# Weighing substitutions in a nanobody against UPF0213 protein OK023_01060

The target was UPF0213 protein OK023_01060, from Pseudomonadota.

Target sequence: MTDSSWYLYMLRLPSGALYTGITTDVMRRVRQHQAGKGAKALRGKGELVLAFHCQVGDRSTALKLEYQIKQLNKKQKERLVTAPPLSLEYLLPVAKND

Starting nanobody, numbered sequentially rather than by an antibody scheme: EVQLVESGGGVVQPGGSLRLSCAASGFISSRDIMYWYRQAAGIERELIASIGVGDSTNYADSVKGRFTISRDNSENTMYLQMNSLRAEDTGLYYCVKNDNRPDDGPPYRLVWGQGTLVTVSS

The predicted pose of the binder on its target:
């Protein structure tokens, strides 16, 4: 019936790269990645640092935000970590005719 | 230039409560990402709670339901309310903040406090 809230998060790799994901439980997902049981791209990469997390609402919203953030270039992604906005709502597409 | 100072640690019996405080020398806001880590002797540091953008909170399973992270922006202070303490909660508790000043070095720098000791003894 009622699902858990979804979060968008970013992990900093030792290489300096940022990995973007969504989940209902950020700490549990980060532990999975750290233990090599999550994304293949993160396995064996060393210590992962939680660089950003934000509650984003339901699963549909989280998927849309994940897609939008993955379209950003490196500079734009780094700006989310270094100058975080108060919410990610501004990244959602608005398709209403006015 | 931000410095973090933890306080509120002490000795408590199992089942007891403690409230830790983290005072920041600079400002903190709902845009800052802050953390509590703990470290028991001989073990790697464990991230146990974080408060992120919009005061979004997340907890490790080991403390979920027992610990509550919060912050008071007007006092530049973060808190960790610890209830139902267990012997395995014994350790040094660190306040940590993401440093959002990329011009001063690596963009992922963390600022650490010196820690406050929590001892849960039966």
């Amino acid at each position: 019936m009622t699902d858990s809230s979804w979060y968008l998060y970013m992990l900093r790799l030792p290489s300096g790269a940022l990995y973007t994901g969504i989940t209902t439980d950020v700490m549990r997902r980060v532990r999975q990645h750290q233990a090599g049981k999550g994304a293949k791209a993160l396995r064996g990469k060393g210590e992962l640092v939680l660089a950003f997390h934000c509650q984003v609402g339901d699963r549909s919203t989280a998927l849309k935000l994940e897609y939008q953030i993955k379209q950003l270039n490196k500079k734009q992604k780094e700006r989310l970590v270094t100058a975080p906005p108060l919410s990610l709502e501004y990244l959602l597409p608005v398709a209403k005719n006015d | 230039e931000v410095q973090l100072v933890e306080s509120g640690g002490g000795v408590v019996q199992p089942g007891g409560s403690l409230r830790l405080s983290c005072a920041a020398s600079g400002f903190i806001s709902s845009r800052d990402i802050m953390y509590w880590y703990r470290q028991a002797a001989g073990i790697e540091r464990e991230l146990i709670a974080s408060i992120g953008v919009g005061d979004s909170t997340n907890y490790a399973d080991s403390v979920k339901g027992r610990f509550t992270i919060s912050r008071d922006n007007s006092e530049n202070t973060m808190y960790l309310q610890m209830n139902s303490l267990r012997a395995e909660d014994t350790g040094l508790y660190y306040c940590v903040k993401n440093d959002n000043r990329p011009d001063d070095g690596p963009p992922y720098r963390l600022v650490w406090g010196q820690g406050t000791l929590v001892t849960v003894s039966s």

Nothing was measured at the bench; every structure and every effect on binding came from a model.

## Round 1: Y108P

Proline replaced Tyr108 in the binder's CDR3. The starting design had no reliable placement on the target, so the tyrosine's contacts were unknown. Introduced into the binder, Y108P left the predicted affinity about the same. The variant could not be placed reliably either, and the starting design remained the incumbent.

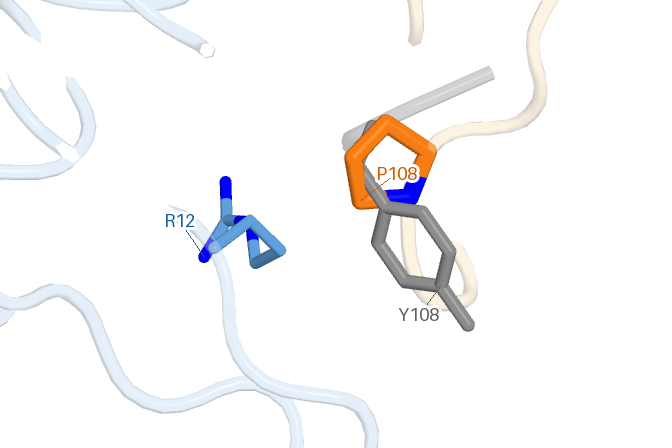
Y108P near target Arg12, with the old side chain in gray, the new one in orange and the target in blue. Only one of the repeated predictions is pictured each time, with dashes for its possible hydrogen bonds; the description keeps to bonds found in a majority of the models.

## Round 2: Y35F

This substitution removed the hydroxyl from CDR1 Tyr35, whose contacts were likewise unknown. The Y35F variant showed better predicted binding and became the incumbent. The model now settled on a pose, with Phe35 resting against Leu50 in a target strand. A plain aromatic ring probably suited this nonpolar spot, where a hydroxyl would have had to shed water with little in return.

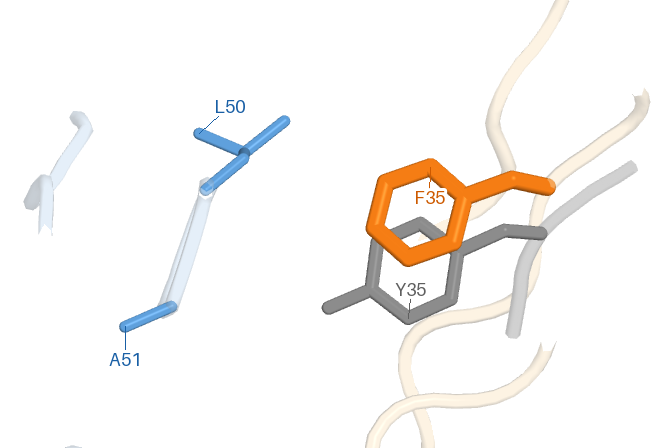
Y35F beside target Leu50 and Ala51.

## Round 3: S56N

CDR2 Ser56, which lay against target Cys54 and hydrogen-bonded to the backbone of Gln55, became asparagine. S56N was expected to weaken the complex and was dropped. The variant's placement was uncertain, but the longer amide may have been unable to reproduce the small hydroxyl's close approach to the target backbone.

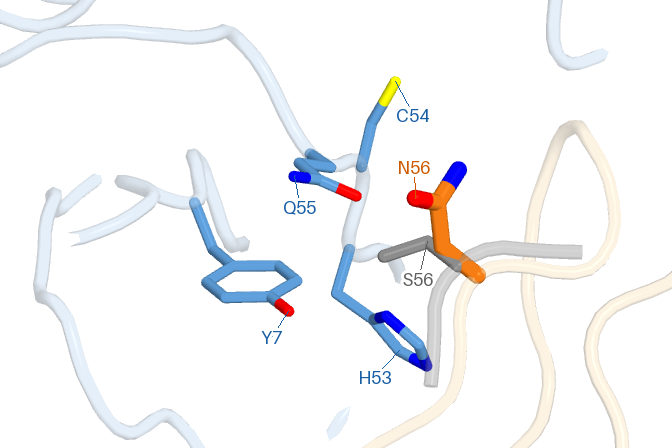
S56N with target Tyr7, His53, Cys54 and Gln55.

## Round 4: L110I

Leu110 in CDR3 touched target Val49 and was exchanged for its isomer, isoleucine. The variant's computed affinity was lower than the incumbent's, so leucine stayed. No dependable pose emerged. Since both residues are nonpolar and equal in size, shape was the likely cause: isoleucine branches closer to the backbone.

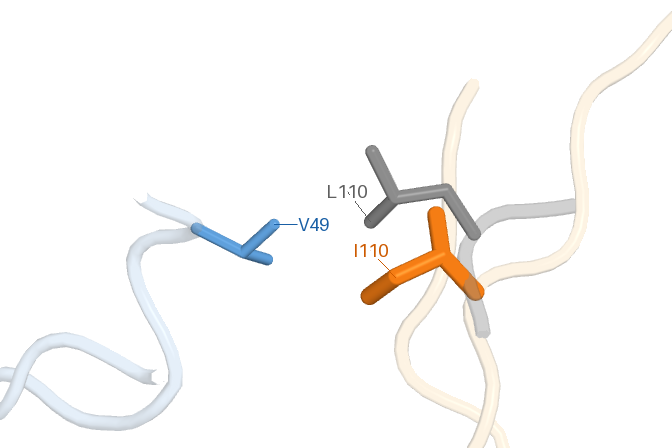
L110I beside target Val49.

## Round 5: S50N

Asparagine replaced CDR2 Ser50, a hydrogen-bond partner of target His53. In the model, S50N appeared to compromise binding severely, and it was rejected. The binder no longer had a well-defined position. Asparagine can form hydrogen bonds too, so the trouble probably lay in its extra bulk or different geometry.

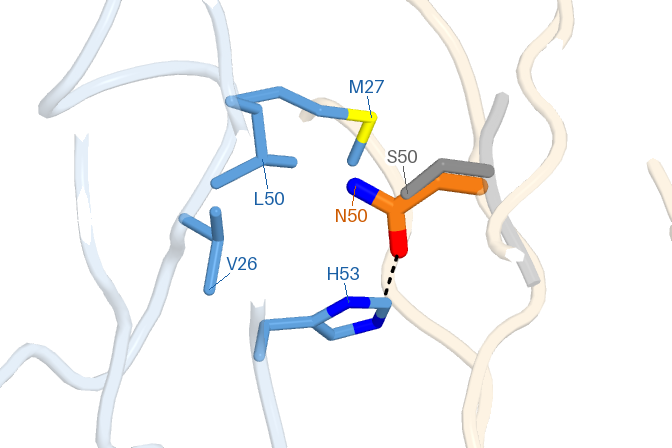
S50N with target Val26, Met27, Leu50 and His53.

## Round 6: P102G

Pro102 in CDR3, which sat against Thr82 in a target helix, became glycine. The computed verdict was a loss, and proline was retained. The variant gave no trustworthy pose to inspect. Trading the most constrained residue for the most flexible may have loosened the loop as well as removing a contact surface.

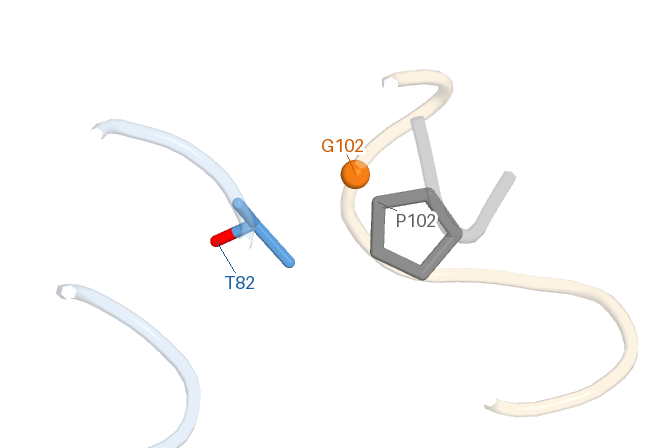
P102G near target Thr82, with the variant laid onto the earlier design's pose.

## Round 7: N58I

CDR2 Asn58 touched target Tyr7, Val26 and Met27 and hydrogen-bonded to the Val26 backbone. Introduced in its place, isoleucine greatly improved the predicted affinity, and N58I joined Y35F in the incumbent.

Ile58 kept those neighbors and also reached target His53, against which binder Ser50 now nestled. The bond to Val26 disappeared, as did those from binder Thr57 to target Tyr7 and from binder Asn98 to the target's Leu50 backbone. Covering this largely hydrophobic patch with a nonpolar side chain apparently outweighed the lost hydrogen bonds.

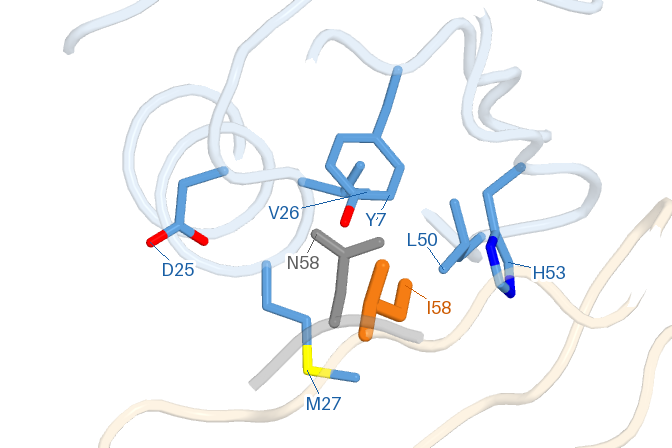
N58I among target Tyr7, Val26, Met27 and His53.

## Round 8: I51H

Ile51 in CDR2 only grazed target His53 and was changed to histidine. The I51H variant showed better modelled binding and was carried forward.

His51 was just as peripheral, so its own contacts did not explain the gain. Elsewhere, binder Phe35 reached target Ala51, binder Ser56 hydrogen-bonded to target His53, and binder Asn98 met target Val81. The substitution may have acted indirectly by adjusting how the binder sat.

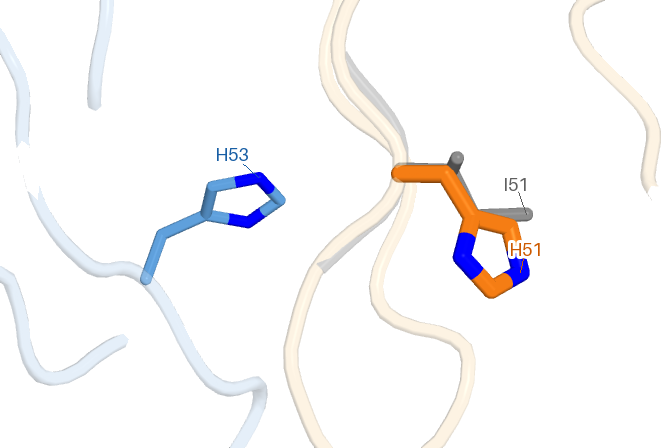
I51H near target His53.

## Round 9: G52T

CDR2 Gly52, whose backbone hydrogen-bonded to target His53, became threonine. G52T was expected to weaken the complex greatly and was discarded.

Thr52 pressed against His53, but the hydrogen bond was gone. CDR1 also shifted: binder Arg31, Ile33 and Phe35 lost target Leu86, Pro84 and Ala51, respectively, although some new contacts formed. A side chain here probably obstructed the close approach that glycine allowed.

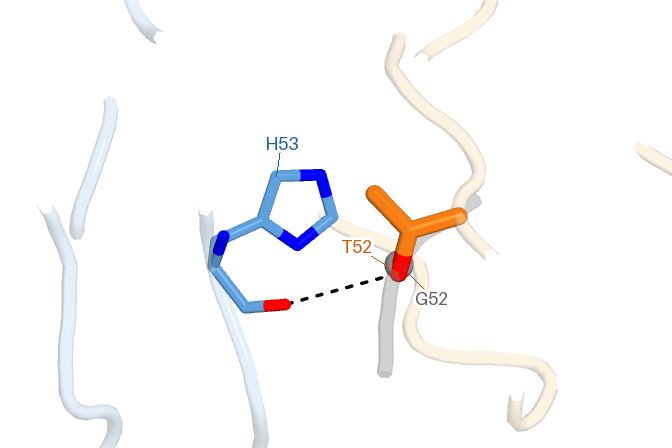
G52T beside target His53.

## Round 10: I33G

CDR1 Ile33 lay against target Phe52 and Pro84, and glycine removed its side chain entirely. Compared with the incumbent's, the variant's predicted affinity was far lower, so isoleucine stayed.

Gly33 made no lasting contact with the target, and salt bridges from binder Asp61 and Lys64 to target Arg28 and Asp25 also vanished. The simplest reading was that a valuable hydrophobic contact had become a gap.

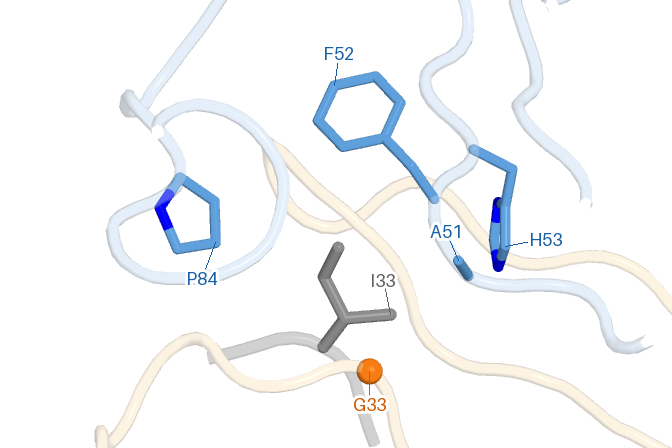
I33G with target Ala51, Phe52, His53 and Pro84.

## Round 11: V53Y

Tyrosine replaced CDR2 Val53, which touched target Phe52 and Cys54 and shared a backbone-to-backbone hydrogen bond with target His53. By the model's account, V53Y appeared to compromise binding, and the incumbent stood.

Tyr53 preserved those interactions and extended to the target loop from Pro84 to Ser87, hydrogen-bonding to its backbone. However, binder Gly54 lost its backbone bond with target Leu86, and binder Ile33 and Phe35 parted from target Pro84 and Ala51. The large ring seemed to gain contacts at its neighbors' expense.

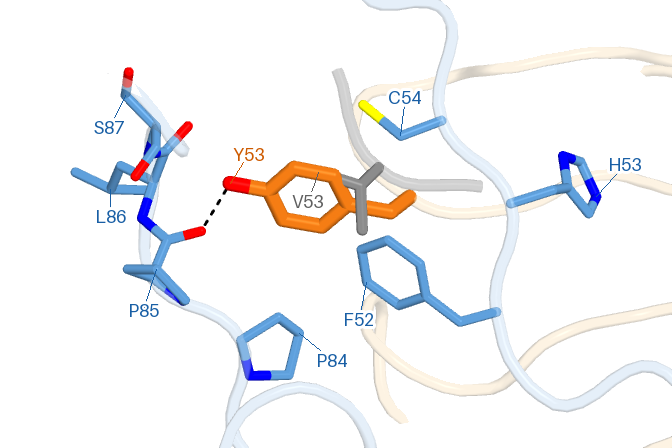
V53Y with target Phe52 to Cys54 and Pro84 to Ser87.

## Round 12: V53R

The same binder valine, lying against target Phe52 and Cys54, was changed to arginine. The verdict was a large predicted loss, and valine was kept.

Arg53 retained the valine's contacts and added target Pro84, while binder Ile33 and Phe35 lost the same partners as before and binder Arg31 left target Leu86. Besides its bulk, arginine brought a charge into nonpolar surroundings, which may explain why it fared worse than tyrosine.

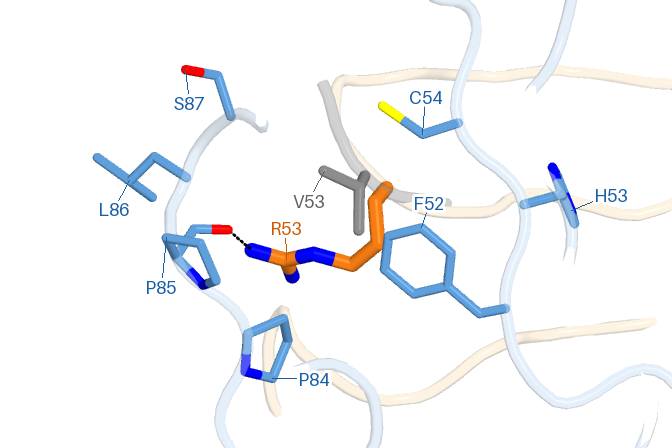
V53R with target Phe52, His53, Cys54 and Pro84.

## Round 13: V53F

Phenylalanine took the place of binder Val53 beside target Phe52 and Cys54. Once introduced, V53F lowered the computed affinity and was set aside.

Phe53 spread along the target from Pro84 to Leu88, yet CDR1 lost the same contacts as with arginine. Because this ring carried neither hydroxyl nor charge, excess size was the likeliest problem common to all three replacements.

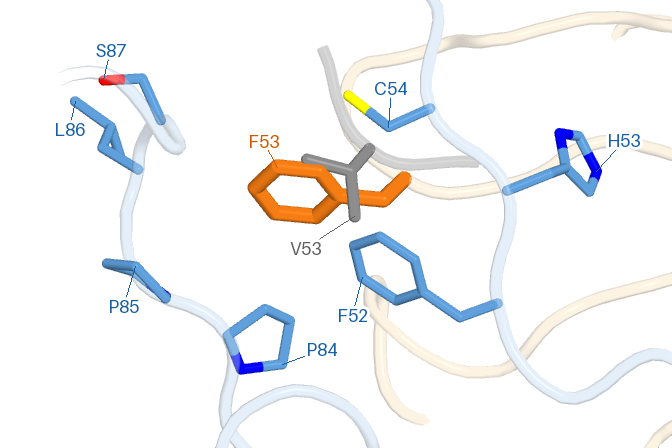
V53F with target Phe52 to Cys54 and Pro84 to Ser87.

## Round 14: G54F

CDR2 Gly54, joined to target Leu86 by a hydrogen bond between backbones, became phenylalanine. The G54F variant showed poorer predicted binding and was not adopted.

The ring contacted target Cys54 and Pro85 through Leu88, but the backbone bond broke. Binder Ile33, Phe35 and Leu47 also lost target Pro84, Ala51 and Leu50, respectively. The added surface apparently could not repay the disturbance to the existing fit.

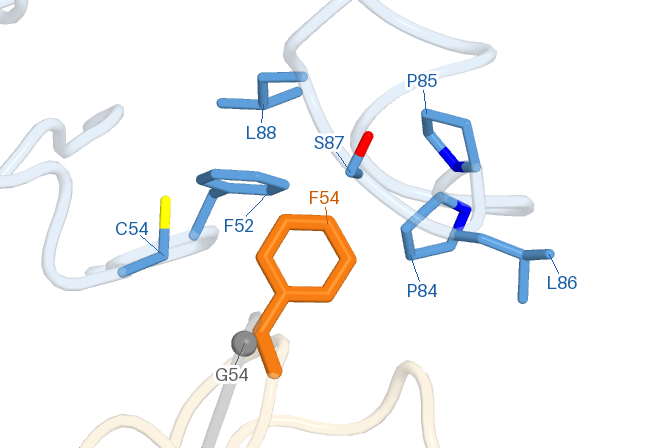
G54F with target Phe52, Cys54 and Pro84 to Leu88.

## Round 15: N98F

Asn98 in CDR3 hydrogen-bonded to the backbone of target Ala51 and touched Val81. Its replacement by phenylalanine was expected to weaken the complex sharply, so the incumbent was unchanged.

Phe98 leaned on Ala51 but gave up both the hydrogen bond and the Val81 contact, and binder Ile33, Phe35 and Gly54 lost interactions too. In contrast to position 58, this asparagine's polar group seemed to be worth more than a hydrophobic substitute.

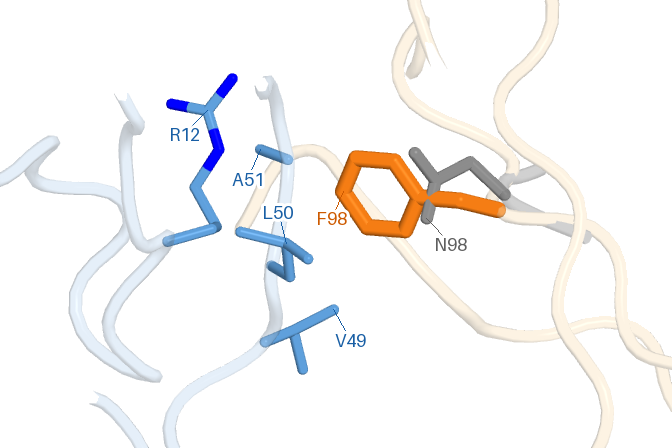
N98F with target Arg12, Val49, Leu50 and Ala51, the old binder laid onto the new pose.

## Round 16: N98R

Arginine was next substituted for binder Asn98, the partner of target Ala51 and Val81. The variant's modelled affinity was lower than the incumbent's, and asparagine remained.

Arg98 touched both residues but lacked the backbone hydrogen bond, and it placed a positive charge near target Arg12. Binder Ile33, Phe35 and Gly54 again lost interactions. Both replacements thus pointed to a need for a compact hydrogen-bonding residue, with the retained Val81 contact perhaps softening the loss here.

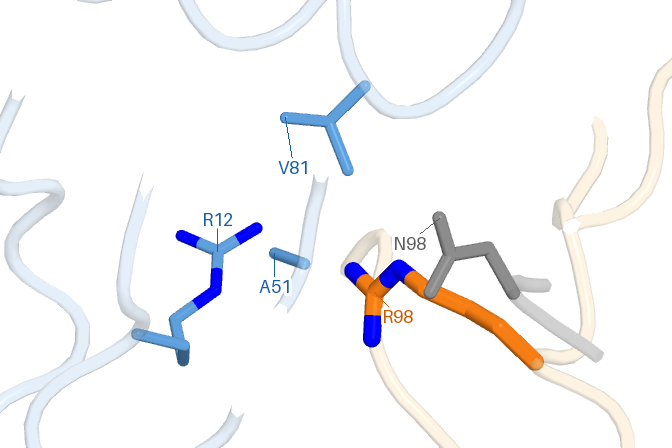
N98R with target Arg12, Ala51 and Val81.

## Round 17: S50N

S50N was tried again, now alongside N58I and I51H, with binder Ser50 both hydrogen-bonded to and nestled against target His53. In the prediction, it appeared to compromise binding severely and was rejected. As in round 5, the binder could not be placed with confidence, suggesting that the intervening substitutions had made no room for an amide.

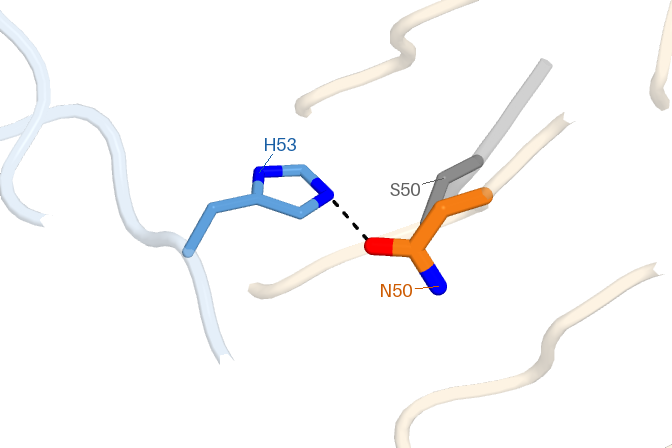
S50N beside target His53.

## Round 18: Y108P

Y108P was also revisited, in an incumbent whose Tyr108 rested against target Arg12. The computed verdict was a gain, and the variant became the incumbent.

Pro108 instead met Glu78 and Thr82 on a target helix. Binder Val53 gained contact with target Ser87, and binder Lys64 no longer sat near the like-charged target Arg28. Proline may have held CDR3 in a shape that suited the helix. Its neutral result in round 1 suggested that this benefit depended on the rest of the interface being in place.

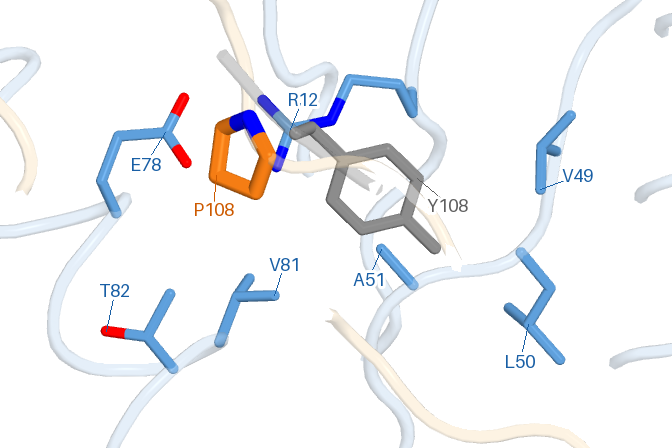
Y108P with target Arg12, Glu78, Val81 and Thr82.

## Round 19: G52A

Alanine added a methyl group to binder Gly52, whose backbone hydrogen-bonded to target His53. Introduced into the incumbent, G52A greatly reduced the predicted affinity and was discarded.

Like threonine, Ala52 touched His53 without the hydrogen bond, and binder Arg31, Ile33 and Phe35 lost the same contacts as in round 9. Even a methyl group seemed too much for this position.

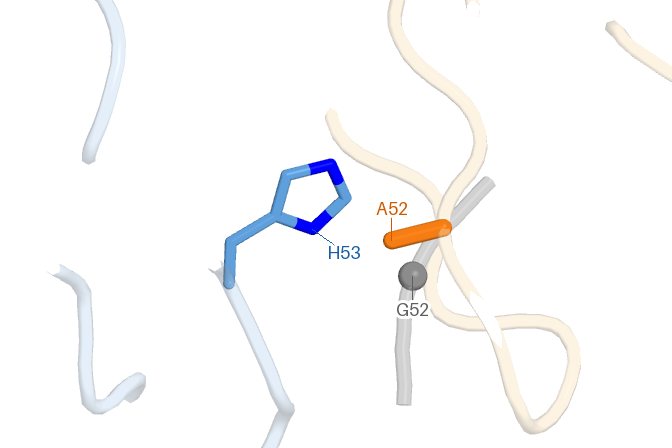
G52A beside target His53.

## The best design and what the predictions favored

The best design carried Y35F, I51H, N58I and Y108P. It was predicted to bind far better than the start, with a confidently modelled interface.

Final sequence: EVQLVESGGGVVQPGGSLRLSCAASGFISSRDIMFWYRQAAGIERELIASHGVGDSTIYADSVKGRFTISRDNSENTMYLQMNSLRAEDTGLYYCVKNDNRPDDGPPPRLVWGQGTLVTVSS

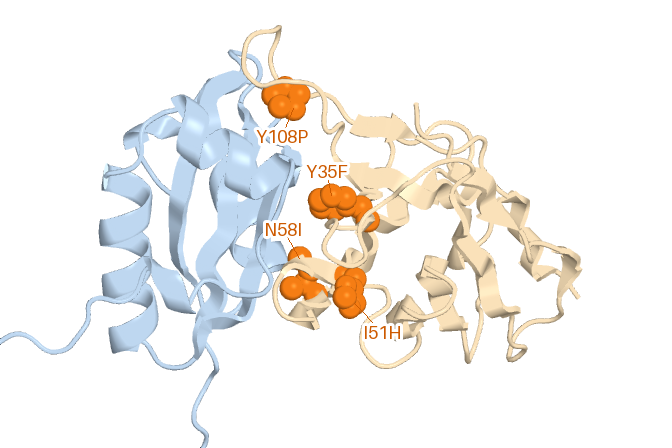
The whole final complex, with the target in pale blue, the binder in pale orange and the side chains that differ from the start as orange spheres.

The predictions favored a close fit along the target strand from Leu50 to Gln55. Around target His53, that meant small CDR2 residues: serines at 50 and 56, glycine at 52 and a compact valine at 53. Binder Gly54 and Asn98 added hydrogen bonds to the target backbone at Leu86 and Ala51.

Nonpolar side chains were favored on the adjoining patches: binder Ile33 on target Phe52 and Pro84, binder Phe35 on target Leu50 and Ala51, and binder Ile58 on target Tyr7, Val26 and Met27. Binder Pro108 suited the target helix, while His51 probably helped indirectly. Pro102 and Leu110 in CDR3 were preferred to the alternatives tried early on, although neither was among the final contacts.

The predictions disfavored adding side chains at binder positions 52 and 54, enlarging the serines or Val53, stripping Ile33, and trading Asn98 for a bulky residue. Larger side chains often touched more of the target yet ranked lower, apparently because they displaced contacts the binder already had.